# Substitutions in a nanobody against a hemerythrin-like protein

The target is a hemerythrin-like domain-containing protein from Burkholderiales.

Target sequence: MMTLSWSDSLTLGVPVLDRMHREFVQRLARVQDADNEHLEPAWRALVEHAAEVFGAEDEWMQATGHAGAASHRSKHHVVLEVMREGLLQAGEGRLLQVREMARQLGSWFVHHVQTLDAALALHLRNTGVDQADSARQVTSSHGPPERILQPVP

Starting nanobody, numbered sequentially along the chain: QVQLVETGGGSVQAGDSLTLSCAASERLDNGVAVGWYRQVPGKEREPVAALWVEIGFANYADSVEGRFTISRDNAKNTMYLRMSSLKPEDTAVYYCAARPLDDDGEPQYYWGQGTQVTVSS

The predicted pose of the binder on its target:
């Protein structure tokens, strides 16, 4: 997938989720359109938004007892670690790596929304939870960036 | 316990290609990352290539970028390192590694026993 754009296939029918996912798509598009000078700040903005989206979804799953919460949360953790590695690579001047990461992230996002987030959206509607009042208290797990590849122990 | 077994090492001439394989006893498609490291005697083990499992993103050490390619075959539960344009400096014991999915700790890797690659000038 070379460029991700919003489509009805990404709409889940939960307004707060749909709003956050639309912003994700917009920020990913800005990364894809960025020249080399603007790539790192665009990527940073995307990483910050992803942390907010994943944090909100994780909190809602935990608060509502979603059966798939543990597996879903683990996928968020791994993807965010990869995205934070992309920030380090951008700072090291490895811009082609960041662009390839952005391309792969687009494909991942579509699949993730249509599978795990769709299940979450159904769960939220079945529990009757409307997240309008509490959606903005998204936790941010701002631990230091962590390199996935490290020297041997 | 993940067991990793490297195969495909050997002796080749500078400029040759060689493909290493790493068979895993457990699924590679549900962990954090898989990768290849190498060690020259008397030096620290160094990263060569990594593949993030969830997104499928790969990155490489500067010294091998453009020459080496990491990949995997989920049906065979095996990952590969295709090495081309080999140089004497690539002579090392090559180890595959896997980082399992966990939720909180320091990164931990499981290692294979290694396979020797020797590149003669």
């Amino acid at each position: 997938m070379m460029t991700l754009s919003w489509s009805d296939s990404l709409t889940l029918g939960v307004p707060v989720l749909d709003r956050m996912h639309r912003e994700f798509v917009q920020r990913l598009a800005r990364v894809q359109d960025a020249d080399n000078e603007h790539l790192e700040p665009a990527w940073r903005a995307l990483v910050e938004h992803a942390a907010e989206v994943f944090g909100a979804e994780d909190e809602w799953m935990q608060a509502t007892g979603h059966a798939g919460a543990a597996s879903h949360r683990s996928k968020h953790h791994v993807v965010l670690e990869v995205m934070r590695e992309g920030l380090l690579q951008a700072g090291e001047g490895r811009l082609l790596q960041v662009r390839e990461m952005a391309r792969q992230l687009g494909s991942w996002f579509v699949h993730h929304v249509q599978t795990l987030d769709a299940a979450l959206a159904l769960h939220l509607r079945n529990t009757g939870v409307d997240q309008a009042d509490s959606a903005r208290q998204v936790t941010s797990s701002h631990g230091p960036p962590e390199r996935i590849l490290q020297p041997v122990p | 316990q993940v067991q990793l077994v490297e195969t495909g090492g050997g002796s080749v001439q500078a400029g040759d290609s060689l493909t290493l394989s790493c068979a895993a006893s457990e699924r590679l498609d549900n962990g954090v990352a898989v990768g290849w490291y190498r060690q020259v005697p008397g030096k620290e083990r160094e990263p060569v290539a990594a593949l993030w499992v969830e997104i499928g993103f790969a990155n490489y050490a500067d010294s091998v970028e453009g020459r080496f390619t990491i990949s995997r075959d989920n049906a065979k539960n095996t990952m590969y390192l295709r090495m081309s344009s080999l140089k004497p400096e690539d002579t090392a014991v090559y180890y595959c590694a896997a980082r399992p999915l966990d939720d909180d700790g320091e990164p931990q890797y499981y290692w294979g026993q290694g396979t020797q690659v020797t590149v003669s000038s």

All structures and effects on binding here are computational predictions, not measurements.

## Mutant 1

The binder's CDR1 residue Ala33 grazes target Ile148. In CDR2, Glu54 forms a salt bridge with target Lys75, hydrogen-bonds to Trp108 and touches Val79, while Ile55 rests against target Val79, Val82 and Gln104. Do Ala33Leu, Glu54Ile and Ile55Tyr together improve affinity?

Prediction: No, affinity drops sharply, and no reliable binding arrangement emerges. Isoleucine cannot make glutamate's polar bonds, a plausible cause, though the two enlarged side chains may also interfere.

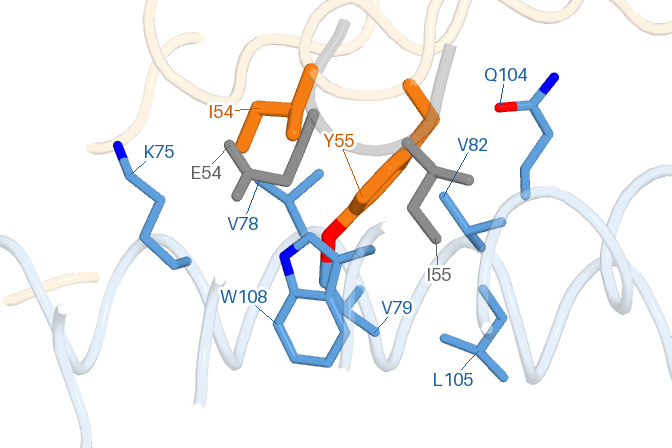
Ile55Tyr and Glu54Ile near target Lys75, Val79 and Trp108, with old side chains gray, new ones orange and target residues blue. The close-ups each come from a single predicted structure, whose polar contacts are dashed; the text counts only contacts that most of the models share.

## Mutant 2

In the binder's CDR3, Arg99 pairs with target Glu81, and Glu106 brushes target Glu146. Do Arg99Lys and Glu106Arg help or harm binding?

Prediction: They harm it greatly, leaving the binder's placement uncertain. Lysine keeps the positive charge and arginine could suit Glu146, so the contacts do not explain the loss.

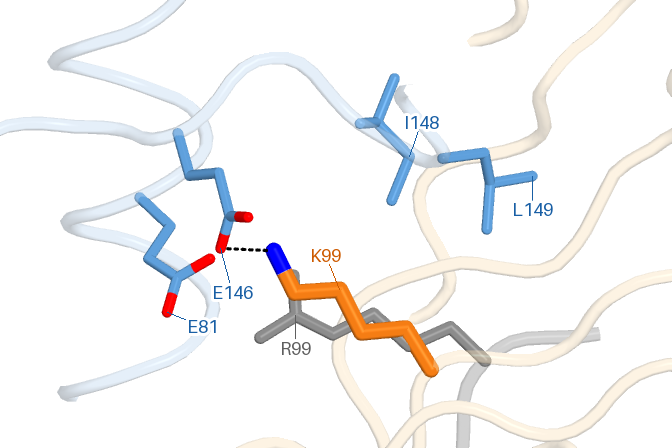
Arg99Lys with target Glu81, Glu146 and Ile148.

## Mutant 3

CDR3 residues Gly105 and Pro107 skim target Glu146, and Pro107 also grazes Gln150. Would you rate Gly105Thr with Pro107Phe positive, negative or null for affinity?

Prediction: Negative, most likely, with no dependable docking. Glycine permits unusual backbone angles and proline restricts them, so replacing both may reshape the loop.

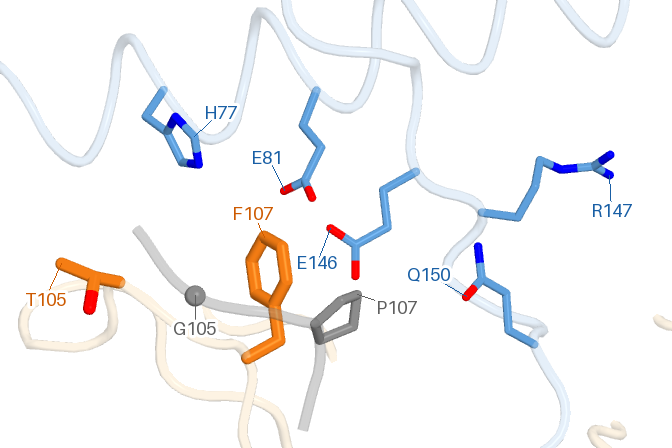
Pro107Phe and Gly105Thr near target His77, Glu81 and Glu146.

## Mutant 4

The binder's Val32, in CDR1, lightly touches target Val78 and Glu81. How does Val32Tyr affect recognition?

Prediction: Recognition suffers badly, and no convincing complex forms. This substitution acts alone, suggesting too little room for an aromatic ring beside the target helix.

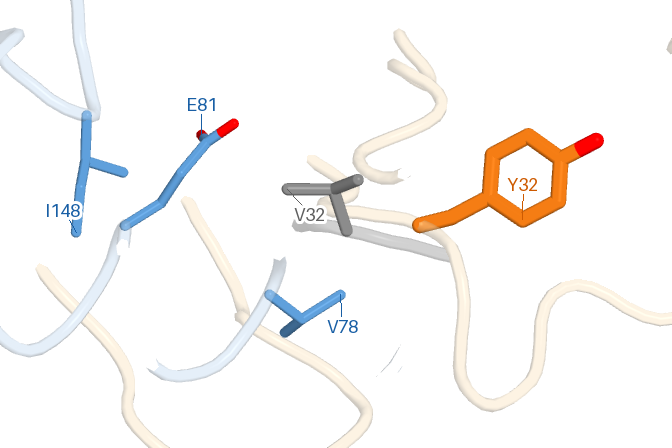
Val32Tyr with target Val78, Glu81 and Ile148.

## Mutant 5

Phe57 in CDR2 lies against target Gln97, Glu100 and Met101, while Tyr109 in CDR3 grazes target residues 148 to 150. Should Phe57Leu with Tyr109Asp be avoided?

Prediction: Not necessarily; the pair is about neutral. The binder repositions, Leu57 keeps only target Met101, Asp109 has no lasting contact, and the binder's Arg99 loses its salt bridge. The contacts do not explain this tolerance. The starting sequence remains the working design.

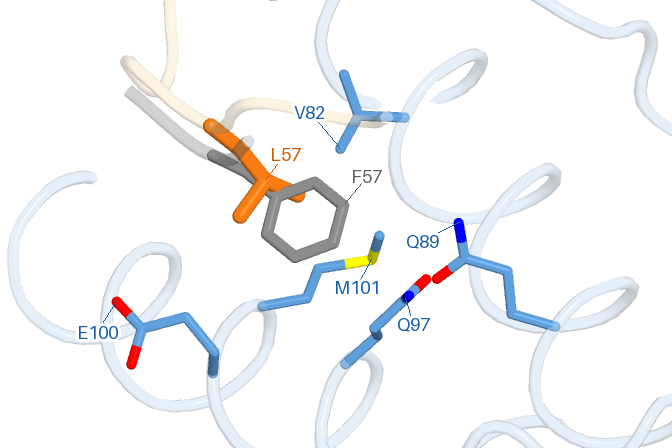
Phe57Leu with target Gln97, Glu100 and Met101.

## Mutant 6

Gly56 in CDR2 only just reaches target Gln104. Does Gly56Asn improve affinity?

Prediction: Yes, affinity improves, and this becomes the working design. Asn56 still only grazes target Gln104, and the repositioned binder sheds contacts with target Ile148, Leu149 and Val152. No new bond explains the gain; asparagine may favor a useful turn in CDR2.

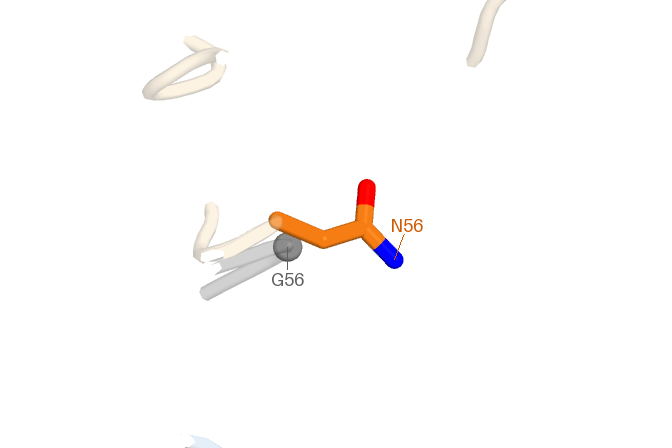
Gly56Asn, with no target residue close enough to draw.

## Mutant 7

The binder's Glu54 bonds to target Lys75 and Trp108 and touches Val78 and Val79, while its Arg99 pairs with target Glu81. Do Glu54Gln and Arg99Tyr help or harm?

Prediction: They harm binding severely, and no trustworthy complex emerges. Both substitutions remove a charge, so losing two salt bridges at once is the likely reason.

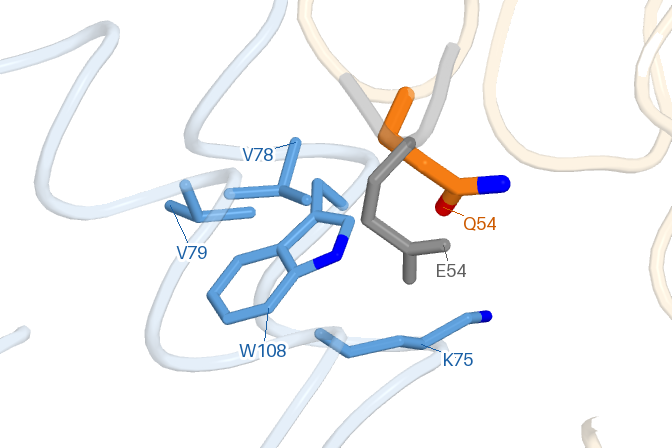
Glu54Gln with target Lys75, Val79 and Trp108.

## Mutant 8

The binder's Val32 sits against target Val78, its Glu54 bonds to target Lys75 and Trp108, and its Phe57 covers target Gln97, Glu100 and Met101. Are Val32Ile, Glu54Lys and Phe57Trp together positive, negative or null?

Prediction: Strongly negative, most likely, with the placement unresolved. Lys54 would face target Lys75 with a like charge, though the two bulkier residues may share the blame.

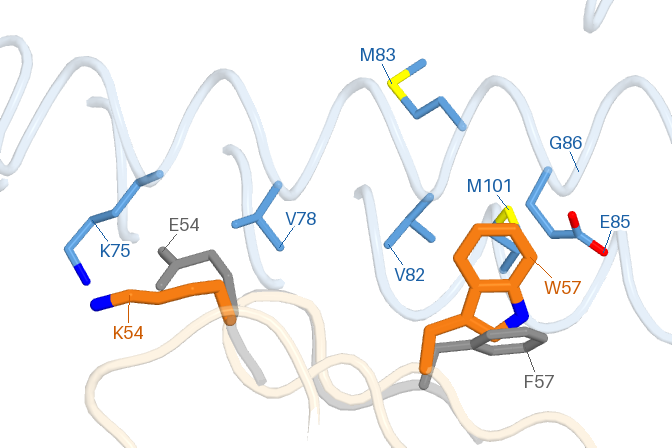
Phe57Trp and Glu54Lys laid onto the earlier pose, near target Lys75, Val82 and Met101.

## Mutant 9

The binder's Phe57 still contacts target Gln97, Glu100 and Met101. What does Phe57Tyr alone do to recognition?

Prediction: Recognition looks essentially the same, so the working design stands. Tyr57 trades target Gln97 for Val82 and Ile148, and the binder's Trp52 gains target Val78 and Ile148. The hydroxyl makes no hydrogen bond to the target, and the ring probably serves much as before.

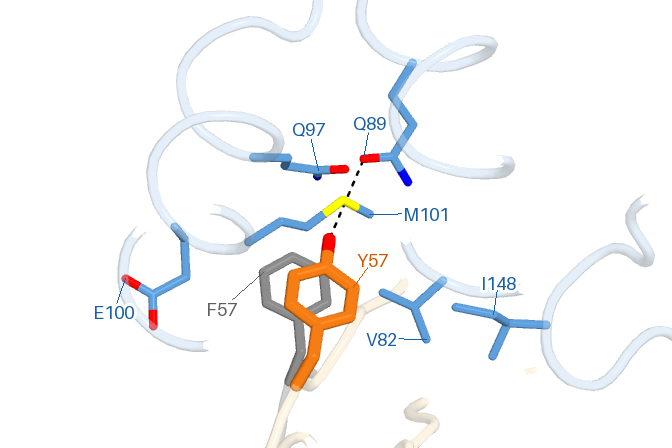
Phe57Tyr with target Val82, Glu100, Met101 and Ile148.

## Mutant 10

Gly31 in CDR1 brushes target Val78, Phe57 meets target Gln97, Glu100 and Met101, and Gly105 now has no regular partner. Should the combination of Gly31Leu, Phe57Tyr and Gly105Tyr be avoided?

Prediction: No, it boosts binding, and all three enter the working design. The binder resettles, with Tyr105 against target His77, Tyr57 hydrogen-bonded to target Gln89, and Leu31 making no lasting contact. Target Ile148 and Val152 regain partners. Since Phe57Tyr alone was neutral, the gain probably needs a glycine replacement, perhaps the new ring beside His77.

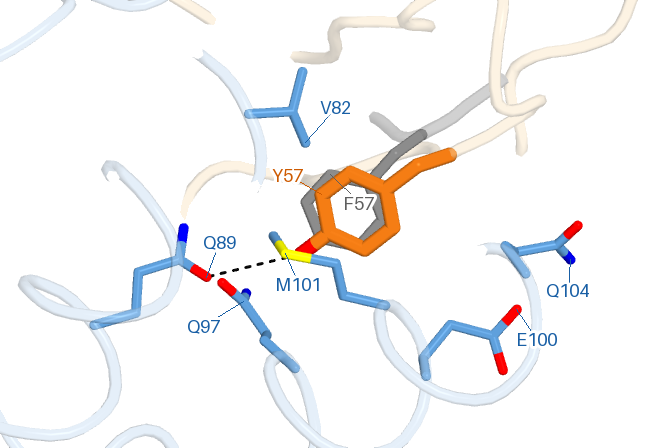
Phe57Tyr with target Gln89, Glu100 and Met101.

## Mutant 11

The binder's Arg99 pairs with target Glu81, while neighboring Pro100 has no consistent target contact. Do Arg99Lys and Pro100Trp improve affinity?

Prediction: Yes, affinity improves, and both are carried forward. Lys99 keeps the salt bridge and nestles against target Glu81, while Trp100 finds no firm partner. The binder moves: its Tyr57 switches its hydrogen bond to the backbone of target Gln97, and its Asp62 loses a salt bridge with target Arg94. Arg99Lys also appeared in mutant 2, so its effect seems to depend on the surrounding sequence.

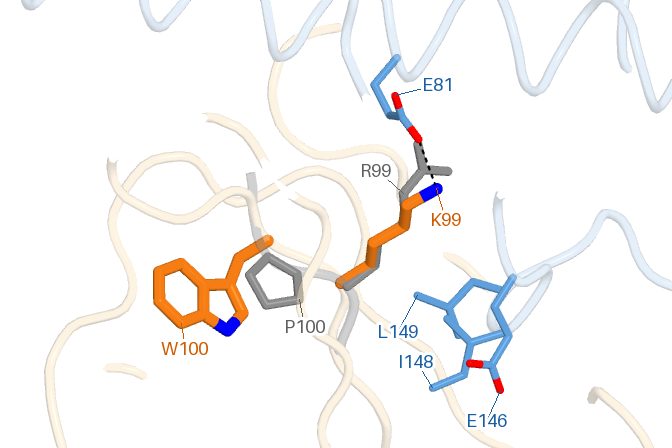
Arg99Lys and Pro100Trp near target Glu81 and Ile148, with the old binder laid onto the new pose.

## Mutant 12

The binder's Tyr57 bonds to the backbone of target Gln97 and touches Glu100, Met101 and Gln104. Its Glu106 hydrogen-bonds to target His142. Do Tyr57His and Glu106Asp help or harm?

Prediction: Neither, really, and the working design is unchanged. Both hydrogen bonds vanish as the binder adjusts, but His57 keeps the other three contacts and the binder's Asn59 reaches target Gln97. Neither bond appears essential.

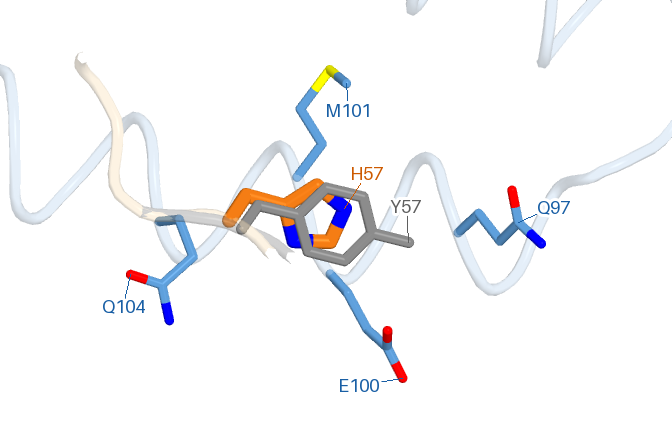
Tyr57His with target Gln97, Glu100, Met101 and Gln104.

## Mutant 13

In CDR3, Ala98 grazes target Ile148, Leu101 rests against target His77 and Val78, and Pro107 brushes target Glu81. How would you rate Ala98Tyr, Leu101Val and Pro107Gly together?

Prediction: Very negative, most likely. The binder sits differently, Val101 only skims target Val78, and Tyr98 and Gly107 make no sustained contact. Valine is probably too short to replace leucine, while the other substitutions may disturb the loop.

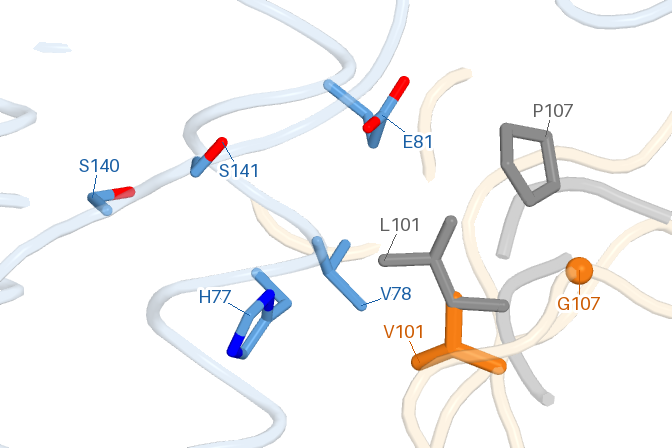
Leu101Val and Pro107Gly near target His77, Val78 and Glu81.

## Mutant 14

Val34 in CDR1 has no regular target contact, while the binder's Glu54 engages target Lys75, Val79 and Trp108. How do Val34Ala and Glu54Arg affect recognition?

Prediction: Recognition suffers greatly. The binder relocates, with Arg54 meeting target Glu52 and Trp60, Ala34 grazing target Leu149, and Tyr57 losing its hydrogen bond. Repulsion from target Lys75 plausibly drives arginine away, and the new salt bridge does not compensate.

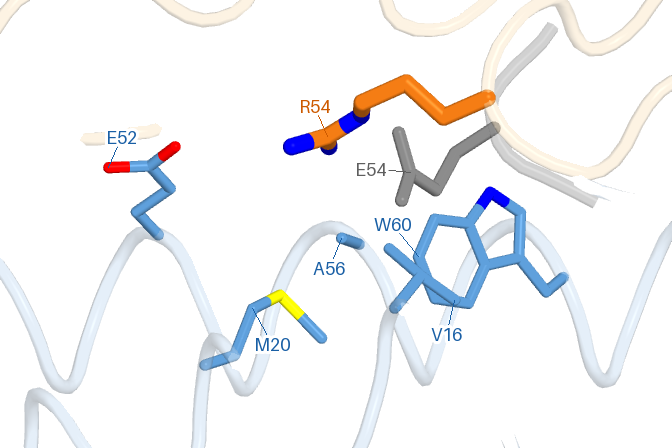
Glu54Arg near target Glu52 and Trp60, with the old binder laid onto the new pose.

## Mutant 15

Leu28 in CDR1 makes no consistent target contact, and Trp52 in CDR2 leans on target Val82 and Glu85. Should Leu28Ile with Trp52Tyr be avoided?

Prediction: No, it boosts binding, and both join the working design. Tyr52 keeps both contacts and adds a hydrogen bond to target Glu85, which also gains a salt bridge from the binder's Lys99 as the complex readjusts. These bonds are the likeliest explanation, although Ile28, still without a partner, could act indirectly.

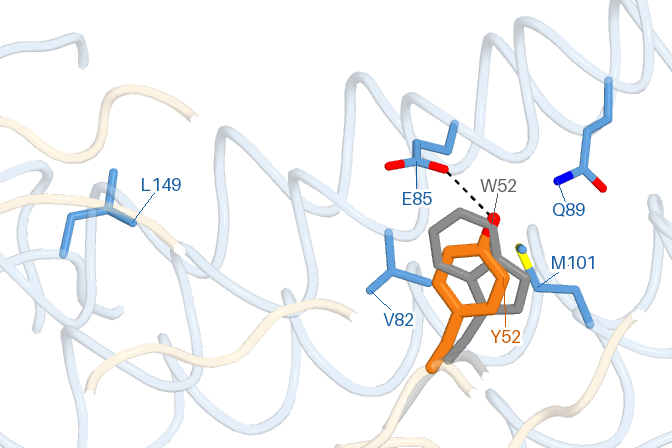
Trp52Tyr with target Val82 and Glu85.

## Mutant 16

Asn30 in CDR1 hydrogen-bonds to target Ser74, and the binder's Tyr57 to the backbone of target Gln97. Do Asn30Ala and Tyr57Phe improve affinity?

Prediction: No, affinity is steady, and neither is kept. Both bonds disappear, but Ala30 still grazes target Ser74 and Val78, and Phe57 covers target Gln97, Glu100, Met101 and Gln104. Surface coverage apparently matters more at position 57 than the hydroxyl.

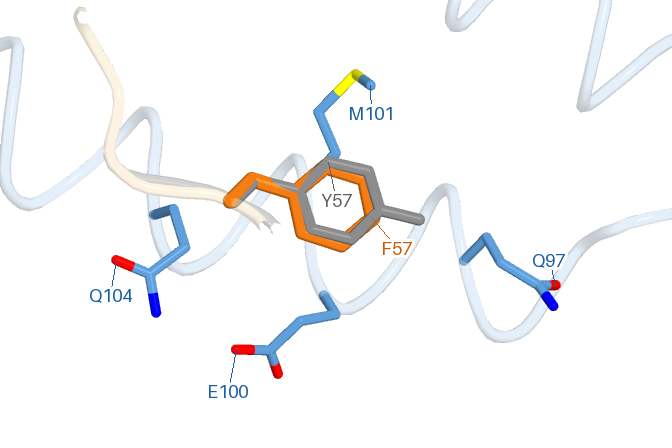
Tyr57Phe near target Gln97, Met101 and Gln104, with the old binder laid onto the new pose.

## Mutant 17

The binder's Asn30 bonds to target Ser74, while its Tyr105 hydrogen-bonds to target Arg73 and lies against His77. Do Asn30Phe and Tyr105Arg help or harm?

Prediction: They harm binding considerably. Phe30 touches target Ser74, Arg105 scarcely reaches target His77, and the displaced binder loses both bonds to target Glu85. Arginine may be repelled by target Arg73, or phenylalanine may crowd the helix.

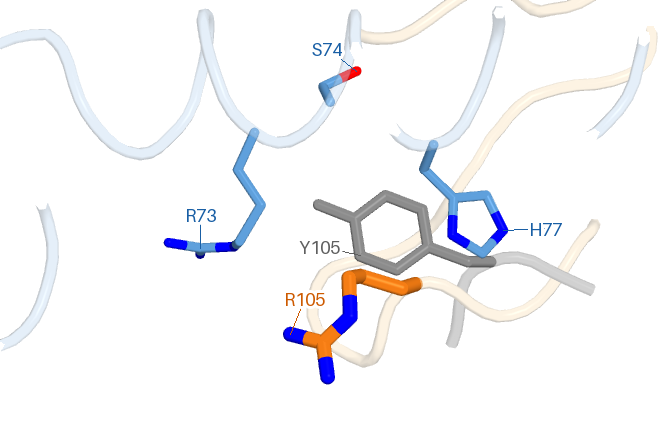
Tyr105Arg with target Arg73, Ser74 and His77.

## Mutant 18

The binder's Val32 fits against target Val78 and Glu81, and its Glu54 engages target Lys75, Val79 and Trp108. Are Val32Ile and Glu54Asp positive, negative or null?

Prediction: Markedly negative, most likely. The binder shifts, with Ile32 retaining both contacts. Asp54 keeps the salt bridge to target Lys75 but loses Val79 and Trp108. This suggests glutamate's length matters along with its charge, though isoleucine's extra bulk could contribute.

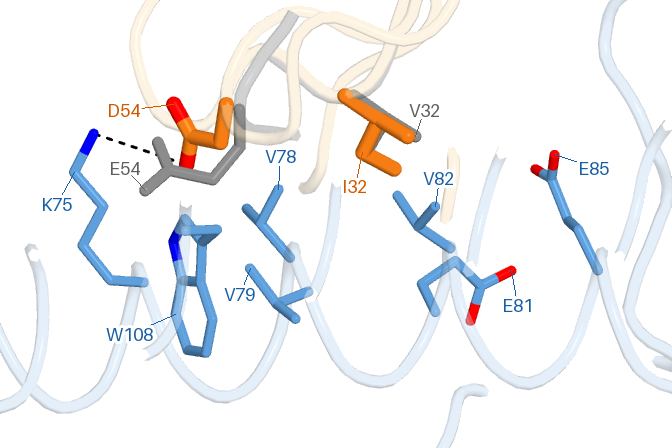
Glu54Asp and Val32Ile near target Lys75, Val78 and Trp108, with the old binder laid onto the new pose.

## What the predictions favor

The best design is mutant 15, predicted to bind far better than the start, with a confidently modelled interface. It carries Leu28Ile, Gly31Leu, Trp52Tyr, Gly56Asn, Phe57Tyr, Arg99Lys, Pro100Trp and Gly105Tyr.

Final sequence: QVQLVETGGGSVQAGDSLTLSCAASERIDNLVAVGWYRQVPGKEREPVAALYVEINYANYADSVEGRFTISRDNAKNTMYLRMSSLKPEDTAVYYCAAKWLDDDYEPQYYWGQGTQVTVSS

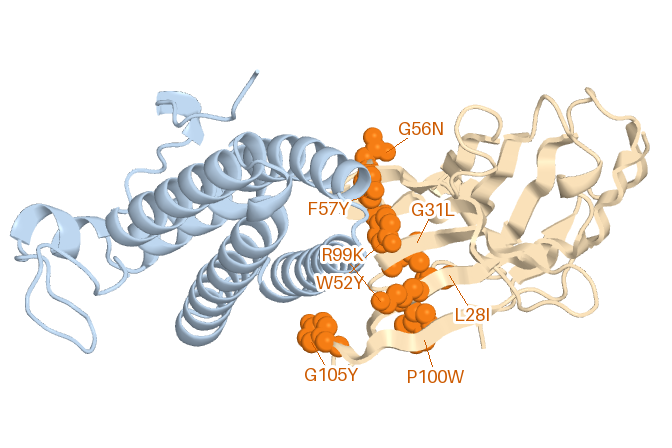
The final complex, with the target pale blue, the binder pale orange and substituted side chains as orange spheres.

The predictions favor glutamate at binder position 54, long enough to reach both target Lys75 and Trp108. Every mutant replacing it fares far worse, although each carries other substitutions too. Target Glu81 and Glu85 suit a positive charge at binder position 99 and a hydrogen-bonding tyrosine at 52.

The binder's aliphatic Val32, Ile55 and Leu101 cover the patch formed by target Val78, Val79 and Val82, and its Tyr105 suits target Arg73 and His77. Asparagine at binder position 56 is the only gain traced to a single substitution. Position 57 is forgiving, accepting several side chains that reach target Met101.

The predictions argue against an aromatic ring at binder position 32 and against shortening Glu54 or removing or reversing its charge. With less certainty, they also disfavor shortening Leu101, replacing Pro107, or placing a positive charge beside target Arg73.